Biochemist: The target is a FAS1 domain-containing protein from Rotaria: MHFIAVLILAALTLLHQASSSTDQLPSVIQLINKDERFTILALALQAIGVTEADDIEGPYTLFAPNDAAFNAVPRDVVEHLSDPKNVAELGELIAYHVIPEKAITAAQIQAMSLPTQLKTLTDASVTVSKDNNRIKVNDATVIASDIIAKNGIIHVIDKVLLPKAKSD

The starting minibinder is: MSERERERYERFPMFFLLHEHYKEMIEEKAEELIRSAERVERALERDLERLAEDLEEFIRLARELQFMLEMNERFERYWERQ

Here is the predicted structure of the unmutated complex.
Amino acid sequence: MHFIAVLILAALTLLHQASSSTDQLPSVIQLINKDERFTILALALQAIGVTEADDIEGPYTLFAPNDAAFNAVPRDVVEHLSDPKNVAELGELIAYHVIPEKAITAAQIQAMSLPTQLKTLTDASVTVSKDNNRIKVNDATVIASDIIAKNGIIHVIDKVLLPKAKSD
Amino acid sequence: MSERERERYERFPMFFLLHEHYKEMIEEKAEELIRSAERVERALERDLERLAEDLEEFIRLARELQFMLEMNERFERYWERQ
């Protein structure tokens, strides 16, 4: 009998039996990992090492691109960001979609003096604005808003937010 | 790269490239789990305090690998929906 194989089997059996009843709203990361609109975002989070256990306490706001938004990113940008050597840059891109310390509803955004800047989890800000009763974040449009999570709010956007390269 | 893989890459390059990376991460985690099991085996031969520490790490790695495999089932289904 291989001790290592027995230990692995025993651990997998114990983990399979481990379950907890969920008695409250799922976290932001749990929602992303379950919702079929965000398959590419979920995979990107896995690639940068963000787990459900590593989710931040909150509150925060996530502008979440759906799969169609990701599929519209230019191929050369996709190939760069998807290279494992550039995982830190992929992580920075994801952080650019996060507004820390605030779970901001669509109504709260529309009550702001628009357009305005919101500080992201990076060194950069996004511009929120209003166009024909639609909220815009940079050039992306919020297409579904106010998805409530335990630790934040998700707004679905139709384009990936790409930080501007410095223009020269 | 197979013809099937080439077609998947051409249609959905971001998902394909990230998914290939994720499958590599699964393999790396499995290797870590095996090495952790070897440390637990050696700890059984030495002392109980080291055994507790090594066993905790083994369980953590097993939990992580199980989660990664469950997520990979969802990612494999992405191809079926396409």

Structural biologist: Every structure and binding outcome here is computed, not measured.

Biochemist: Are leucine in place of the binder's Phe58 and lysine in place of Arg81 likely to hurt the interaction?

Structural biologist: No, predicted binding stays about the same, so the starting design remains our reference. Phe58 rests against the target's Leu7, Ile8 and Ala11, while Arg81 forms a salt bridge with target Glu36. The swaps preserve hydrophobicity and charge, which may explain the tolerance, though the variant's pose is uncertain.

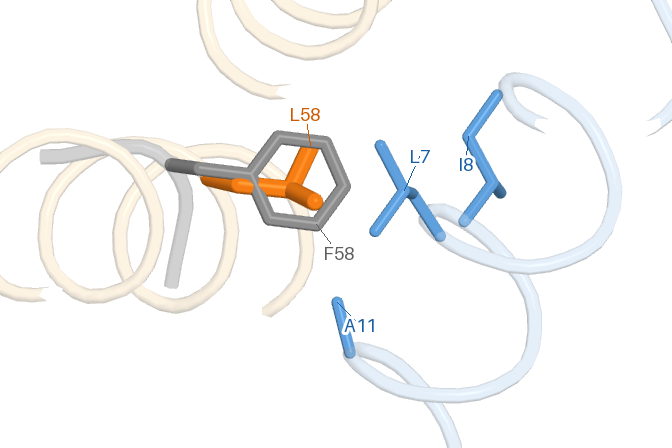
Leucine in place of binder Phe58 near target Leu7, Ile8 and Ala11, with the old side chain gray, the new orange and target residues blue. Here and below, any dashes link polar atoms that lie close in one sampled model; only those that persist from model to model count as bonds in the text.

Biochemist: How does a variant with tryptophan in place of Glu10 and glutamate in place of Tyr22 fare?

Structural biologist: It is predicted to fare worse. Tryptophan cannot reproduce Glu10's salt bridge with target Arg75, and glutamate puts charge where Tyr22 meets target Leu43 and Gln46. Either could hurt, but the new contacts are unclear.

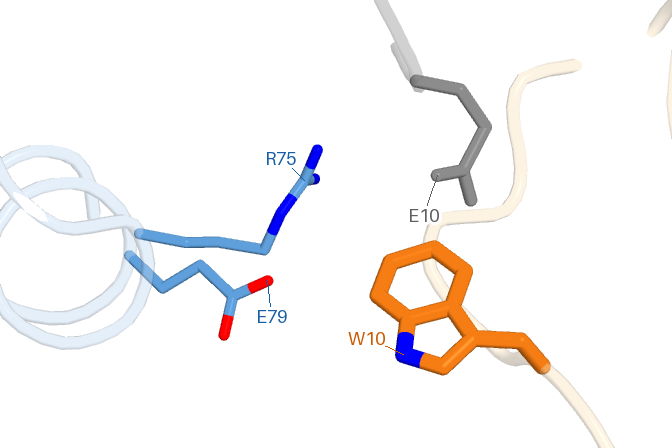
Tryptophan in place of binder Glu10, overlaid on the earlier pose, with target Arg75 and Glu79.

Biochemist: Do phenylalanine in place of Leu17 and tyrosine in place of Phe58 weaken or strengthen binding?

Structural biologist: They weaken predicted binding. Leu17 lies against target Glu79 and Ser82, where a ring may fit poorly, and tyrosine brings a hydroxyl to Phe58's nonpolar patch. Without a reliable pose, both explanations are tentative.

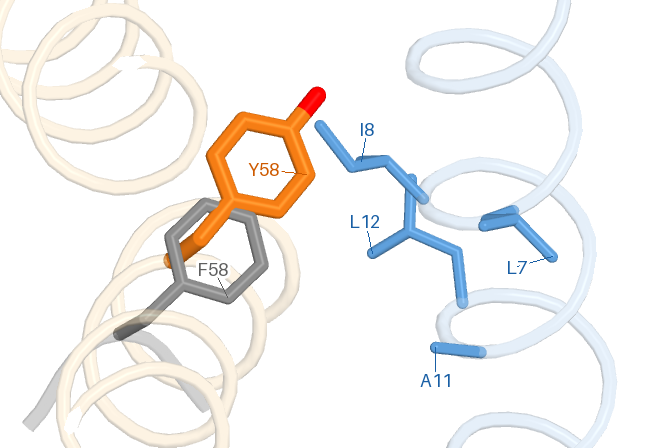
Tyrosine in place of binder Phe58, with target Leu7, Ile8, Ala11 and Leu12.

Biochemist: Do glutamine in place of His21 and methionine in place of Leu44 strengthen binding?

Structural biologist: Yes, modelled binding improves, and this becomes the reference. Gln21 keeps histidine's contact with target Pro84 but drops Ala47, while Met44, like leucine, touches target Phe3. Elsewhere, binder Arg74 and Tyr78 gain hydrogen bonds to the target's Phe38 backbone and Asn71, respectively. Those may help, though neither swap can take sole credit.

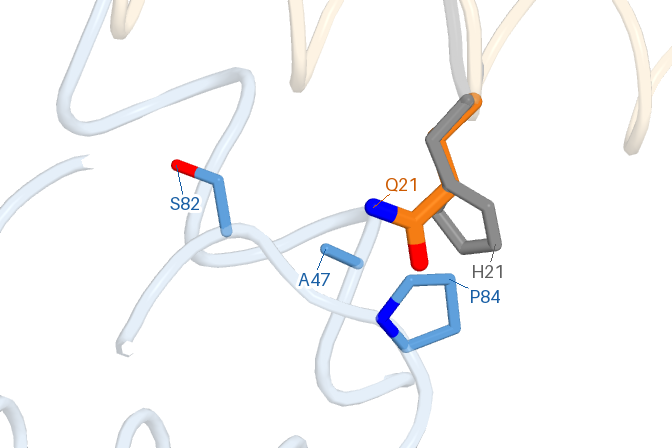
Glutamine in place of binder His21, with target Ala47, Ser82 and Pro84.

Biochemist: Is binding worse with methionine in place of Phe15, tryptophan in place of Tyr22 and glutamine in place of Ala62?

Structural biologist: Yes, it is predicted to be worse. Phe15 and Tyr22 both contact target Leu43, while Ala62 grazes target Ala11, Leu12 and Leu15. Larger residues at 22 and 62 might crowd these helices, but the variant cannot be placed reliably.

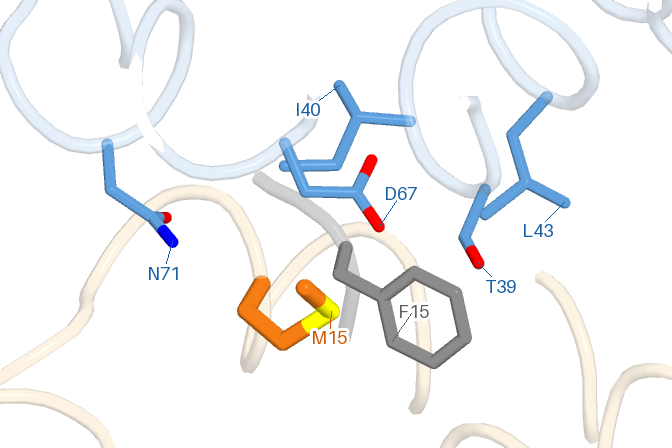
Methionine in place of binder Phe15, with target Thr39, Ile40 and Leu43.

Biochemist: How would you categorise alanine in place of Phe15 plus serine in place of Gln66: affinity-enhancing, reducing or neutral?

Structural biologist: Enhancing, by prediction, and both enter the reference. Ala15 keeps target Ile40 but gives up Thr39 and Leu43, and Ser66 loses glutamine's packing and backbone hydrogen bond with target Leu15. Binder His19 now reaches target Leu43, so removing the ring may let the helix settle differently.

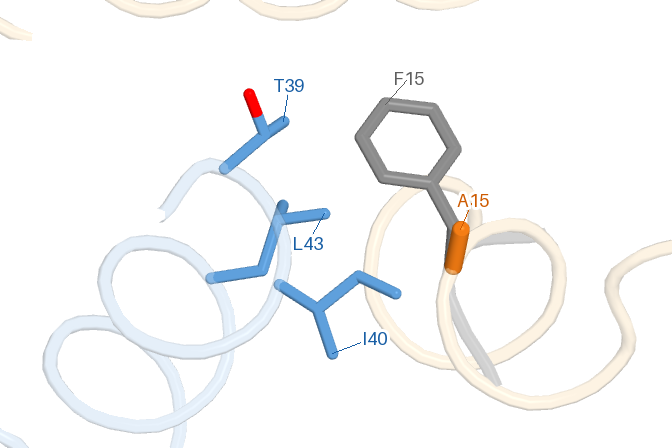
Alanine in place of binder Phe15, with target Thr39, Ile40 and Leu43.

Biochemist: Are lysine in place of Met71 and tyrosine in place of Phe75 likely to hurt?

Structural biologist: Yes, the predicted loss is large. Met71 touches target Asn33, and Phe75 covers target Thr39, Ala42, Leu43 and Gln46. Burying more polar groups could be costly in this reference, but no dependable pose supports that.

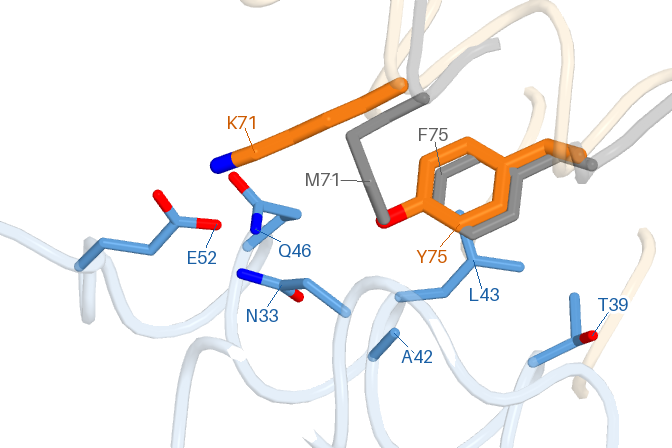
Lysine in place of binder Met71 and tyrosine in place of Phe75, with target Asn33, Leu43 and Gln46.

Biochemist: How does glutamine in place of His19 fare alongside lysine in place of Met71?

Structural biologist: Far worse than the reference, as computed. The swaps alter side chains that touch target Leu43 and Asn33, and the new arrangement is uncertain. Lysine recurs from the previous variant, but neither variant isolates it.

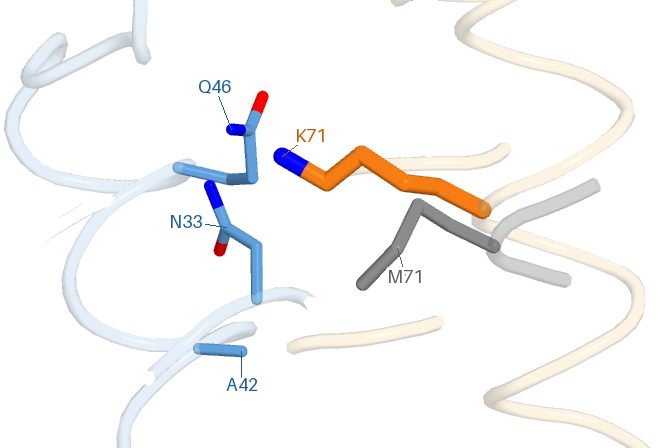
Lysine in place of binder Met71, with target Asn33, Ala42 and Gln46.

Biochemist: Do proline in place of Leu48, lysine in place of Met71 and tyrosine in place of Phe75 weaken or strengthen binding?

Structural biologist: They greatly strengthen predicted binding, and all join the reference. Tyr75 retains phenylalanine's packing and adds a hydrogen bond to target Gln46, while Lys71 only brushes the target. Proline alone separates this from the earlier Lys71 and Tyr75 variant, so it makes the difference in this combination. Yet neither Leu48 nor Pro48 steadily touches the target, so its contacts don't explain the reversal. Its constrained backbone might reposition the binder's third helix.

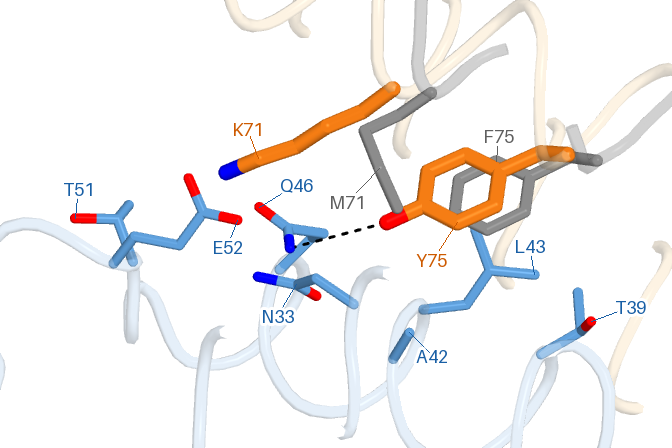
Lysine in place of binder Met71 and tyrosine in place of Phe75, with target Asn33, Leu43, Gln46 and Glu52.

Biochemist: Do tryptophan in place of Tyr9 and proline in place of Phe12 strengthen binding?

Structural biologist: No, modelled binding weakens. Tyr9's hydrogen bond to target Glu79 and Phe12's contact with target Asn71 disappear, as do binder Glu10's bonds to target Arg75. Binder Arg11 gains salt bridges to target Asp76 and Glu79, apparently without compensating.

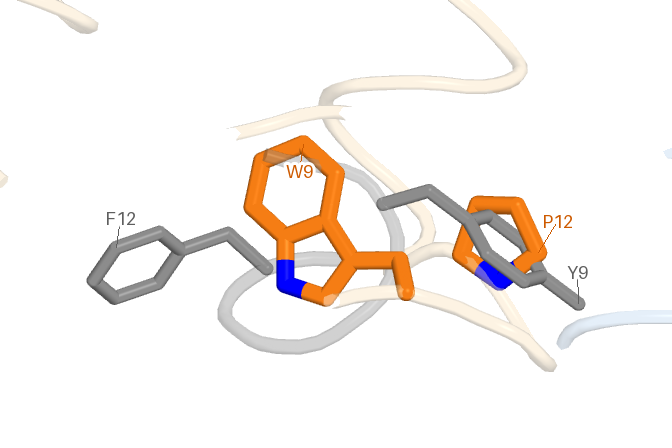
Tryptophan in place of binder Tyr9 and proline in place of Phe12, with the old binder overlaid on the new pose.

Biochemist: Is a variant with tyrosine in place of Phe12 and leucine in place of Ala15 worse than the reference?

Structural biologist: Yes, far worse in the prediction. The positions still touch target Asn71 and Ile40, respectively, but binder Arg74 loses hydrogen bonds to the backbone of target Ile32 and Asp35, and binder Tyr78 leaves target Asp67. Added bulk may shift the binder.

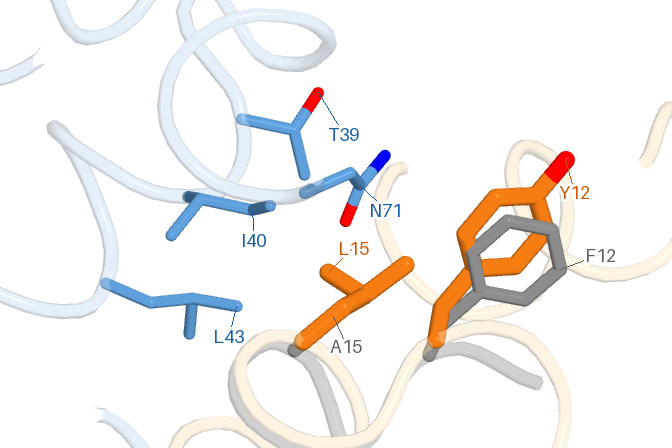
Tyrosine in place of binder Phe12 and leucine in place of Ala15, with target Ile40, Leu43 and Asn71.

Biochemist: Which category fits arginine in place of Glu38 with valine in place of Tyr78?

Structural biologist: Affinity-reducing, as modelled. Arg38 loses glutamate's contact with target Ile4. Tyr78 spans target Thr39 and Asp67, whereas valine scarcely reaches Thr39. Either loss of packing could be responsible.

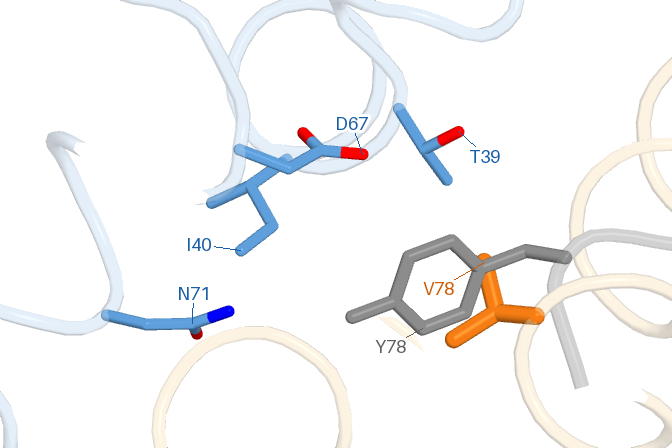
Valine in place of binder Tyr78, with target Thr39, Ile40, Asp67 and Asn71.

Biochemist: Would tyrosine in place of Phe12 and arginine in place of Leu18 hurt the interaction?

Structural biologist: Yes, they are expected to hurt it badly. Leu18 nestles against target Leu43, Ala44 and Ser82, probably a poor site for a charge. However, the pose is uncertain, and Tyr12, which alters the ring beside target Asn71, also appears in an earlier large loss.

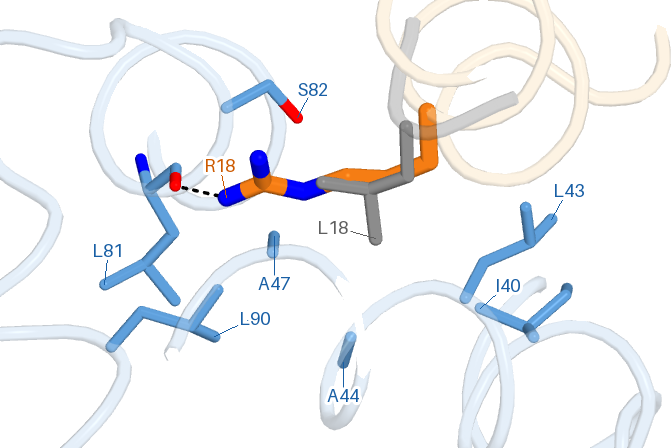
Arginine in place of binder Leu18, with target Leu43, Ala44 and Ser82.

Biochemist: How do glutamate in place of Leu18 and valine in place of Ile34 fare?

Structural biologist: Far worse, by prediction. Ile34 only skims target Ile4 and Ile8, so suspicion falls on losing Leu18's packing. The new contacts are unresolved, but setbacks with either charge suggest this position needs a hydrophobic residue.

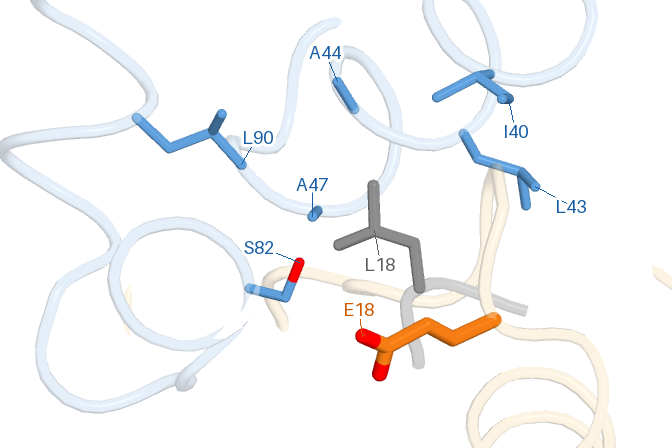
Glutamate in place of binder Leu18, overlaid on the earlier pose, with target Leu43, Ala44 and Ser82.

Biochemist: Do methionine in place of Gln21 and leucine in place of Ala37 weaken or strengthen binding?

Structural biologist: They weaken computed binding. Met21 touches target Ala47 and Pro84 but lacks the hydrogen bond that Gln21 makes to the target's Ser82 backbone in the reference. Leu37 loses alanine's contact with target Ile4. Either could matter.

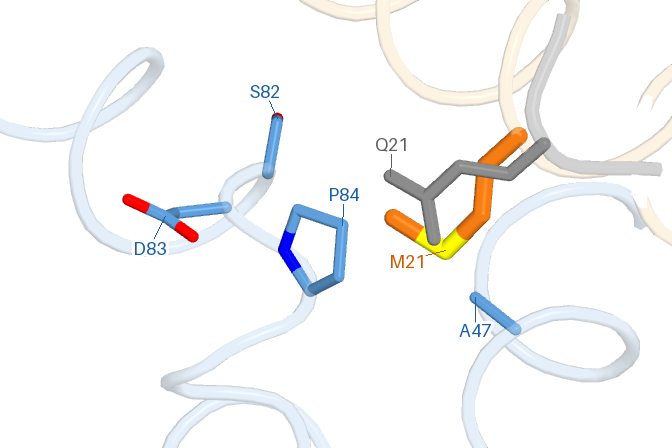
Methionine in place of binder Gln21, with target Ala47, Ser82 and Pro84.

Biochemist: Which design is best overall?

Structural biologist: The reference carrying Ala15, Gln21, Met44, Pro48, Ser66, Lys71 and Tyr75. It is predicted to bind far better than the start, with a confidently modelled interface: MSERERERYERFPMAFLLHEQYKEMIEEKAEELIRSAERVERAMERDPERLAEDLEEFIRLARELSFMLEKNERYERYWERQ

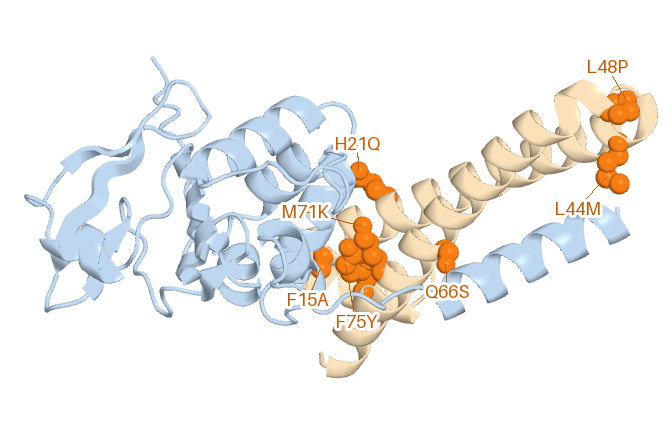
The final complex, with the target pale blue, the binder pale orange and side chains differing from the start as orange spheres.

Biochemist: What does this target want from a binder?

Structural biologist: The predictions favor hydrophobic packing around target Ile40 and Leu43, supplied by binder Met14, Leu18, Tyr22 and Tyr75, with a small residue at 15. Binder Met44 and Phe58 cover the target's nonpolar N-terminal helix. Polar links surround the core: binder Tyr9, Glu10, Tyr75 and Arg81 pair with target Glu79, Arg75, Gln46 and Glu36, respectively, while binder Gln21 and Arg74 bond to the target's backbone.

Lys71 and Tyr75 are favored only alongside Pro48. Because the swaps come in groups, the other lessons are less certain, but the predictions favor avoiding charge at binder position 18, bulk at 15 and a short side chain at 78.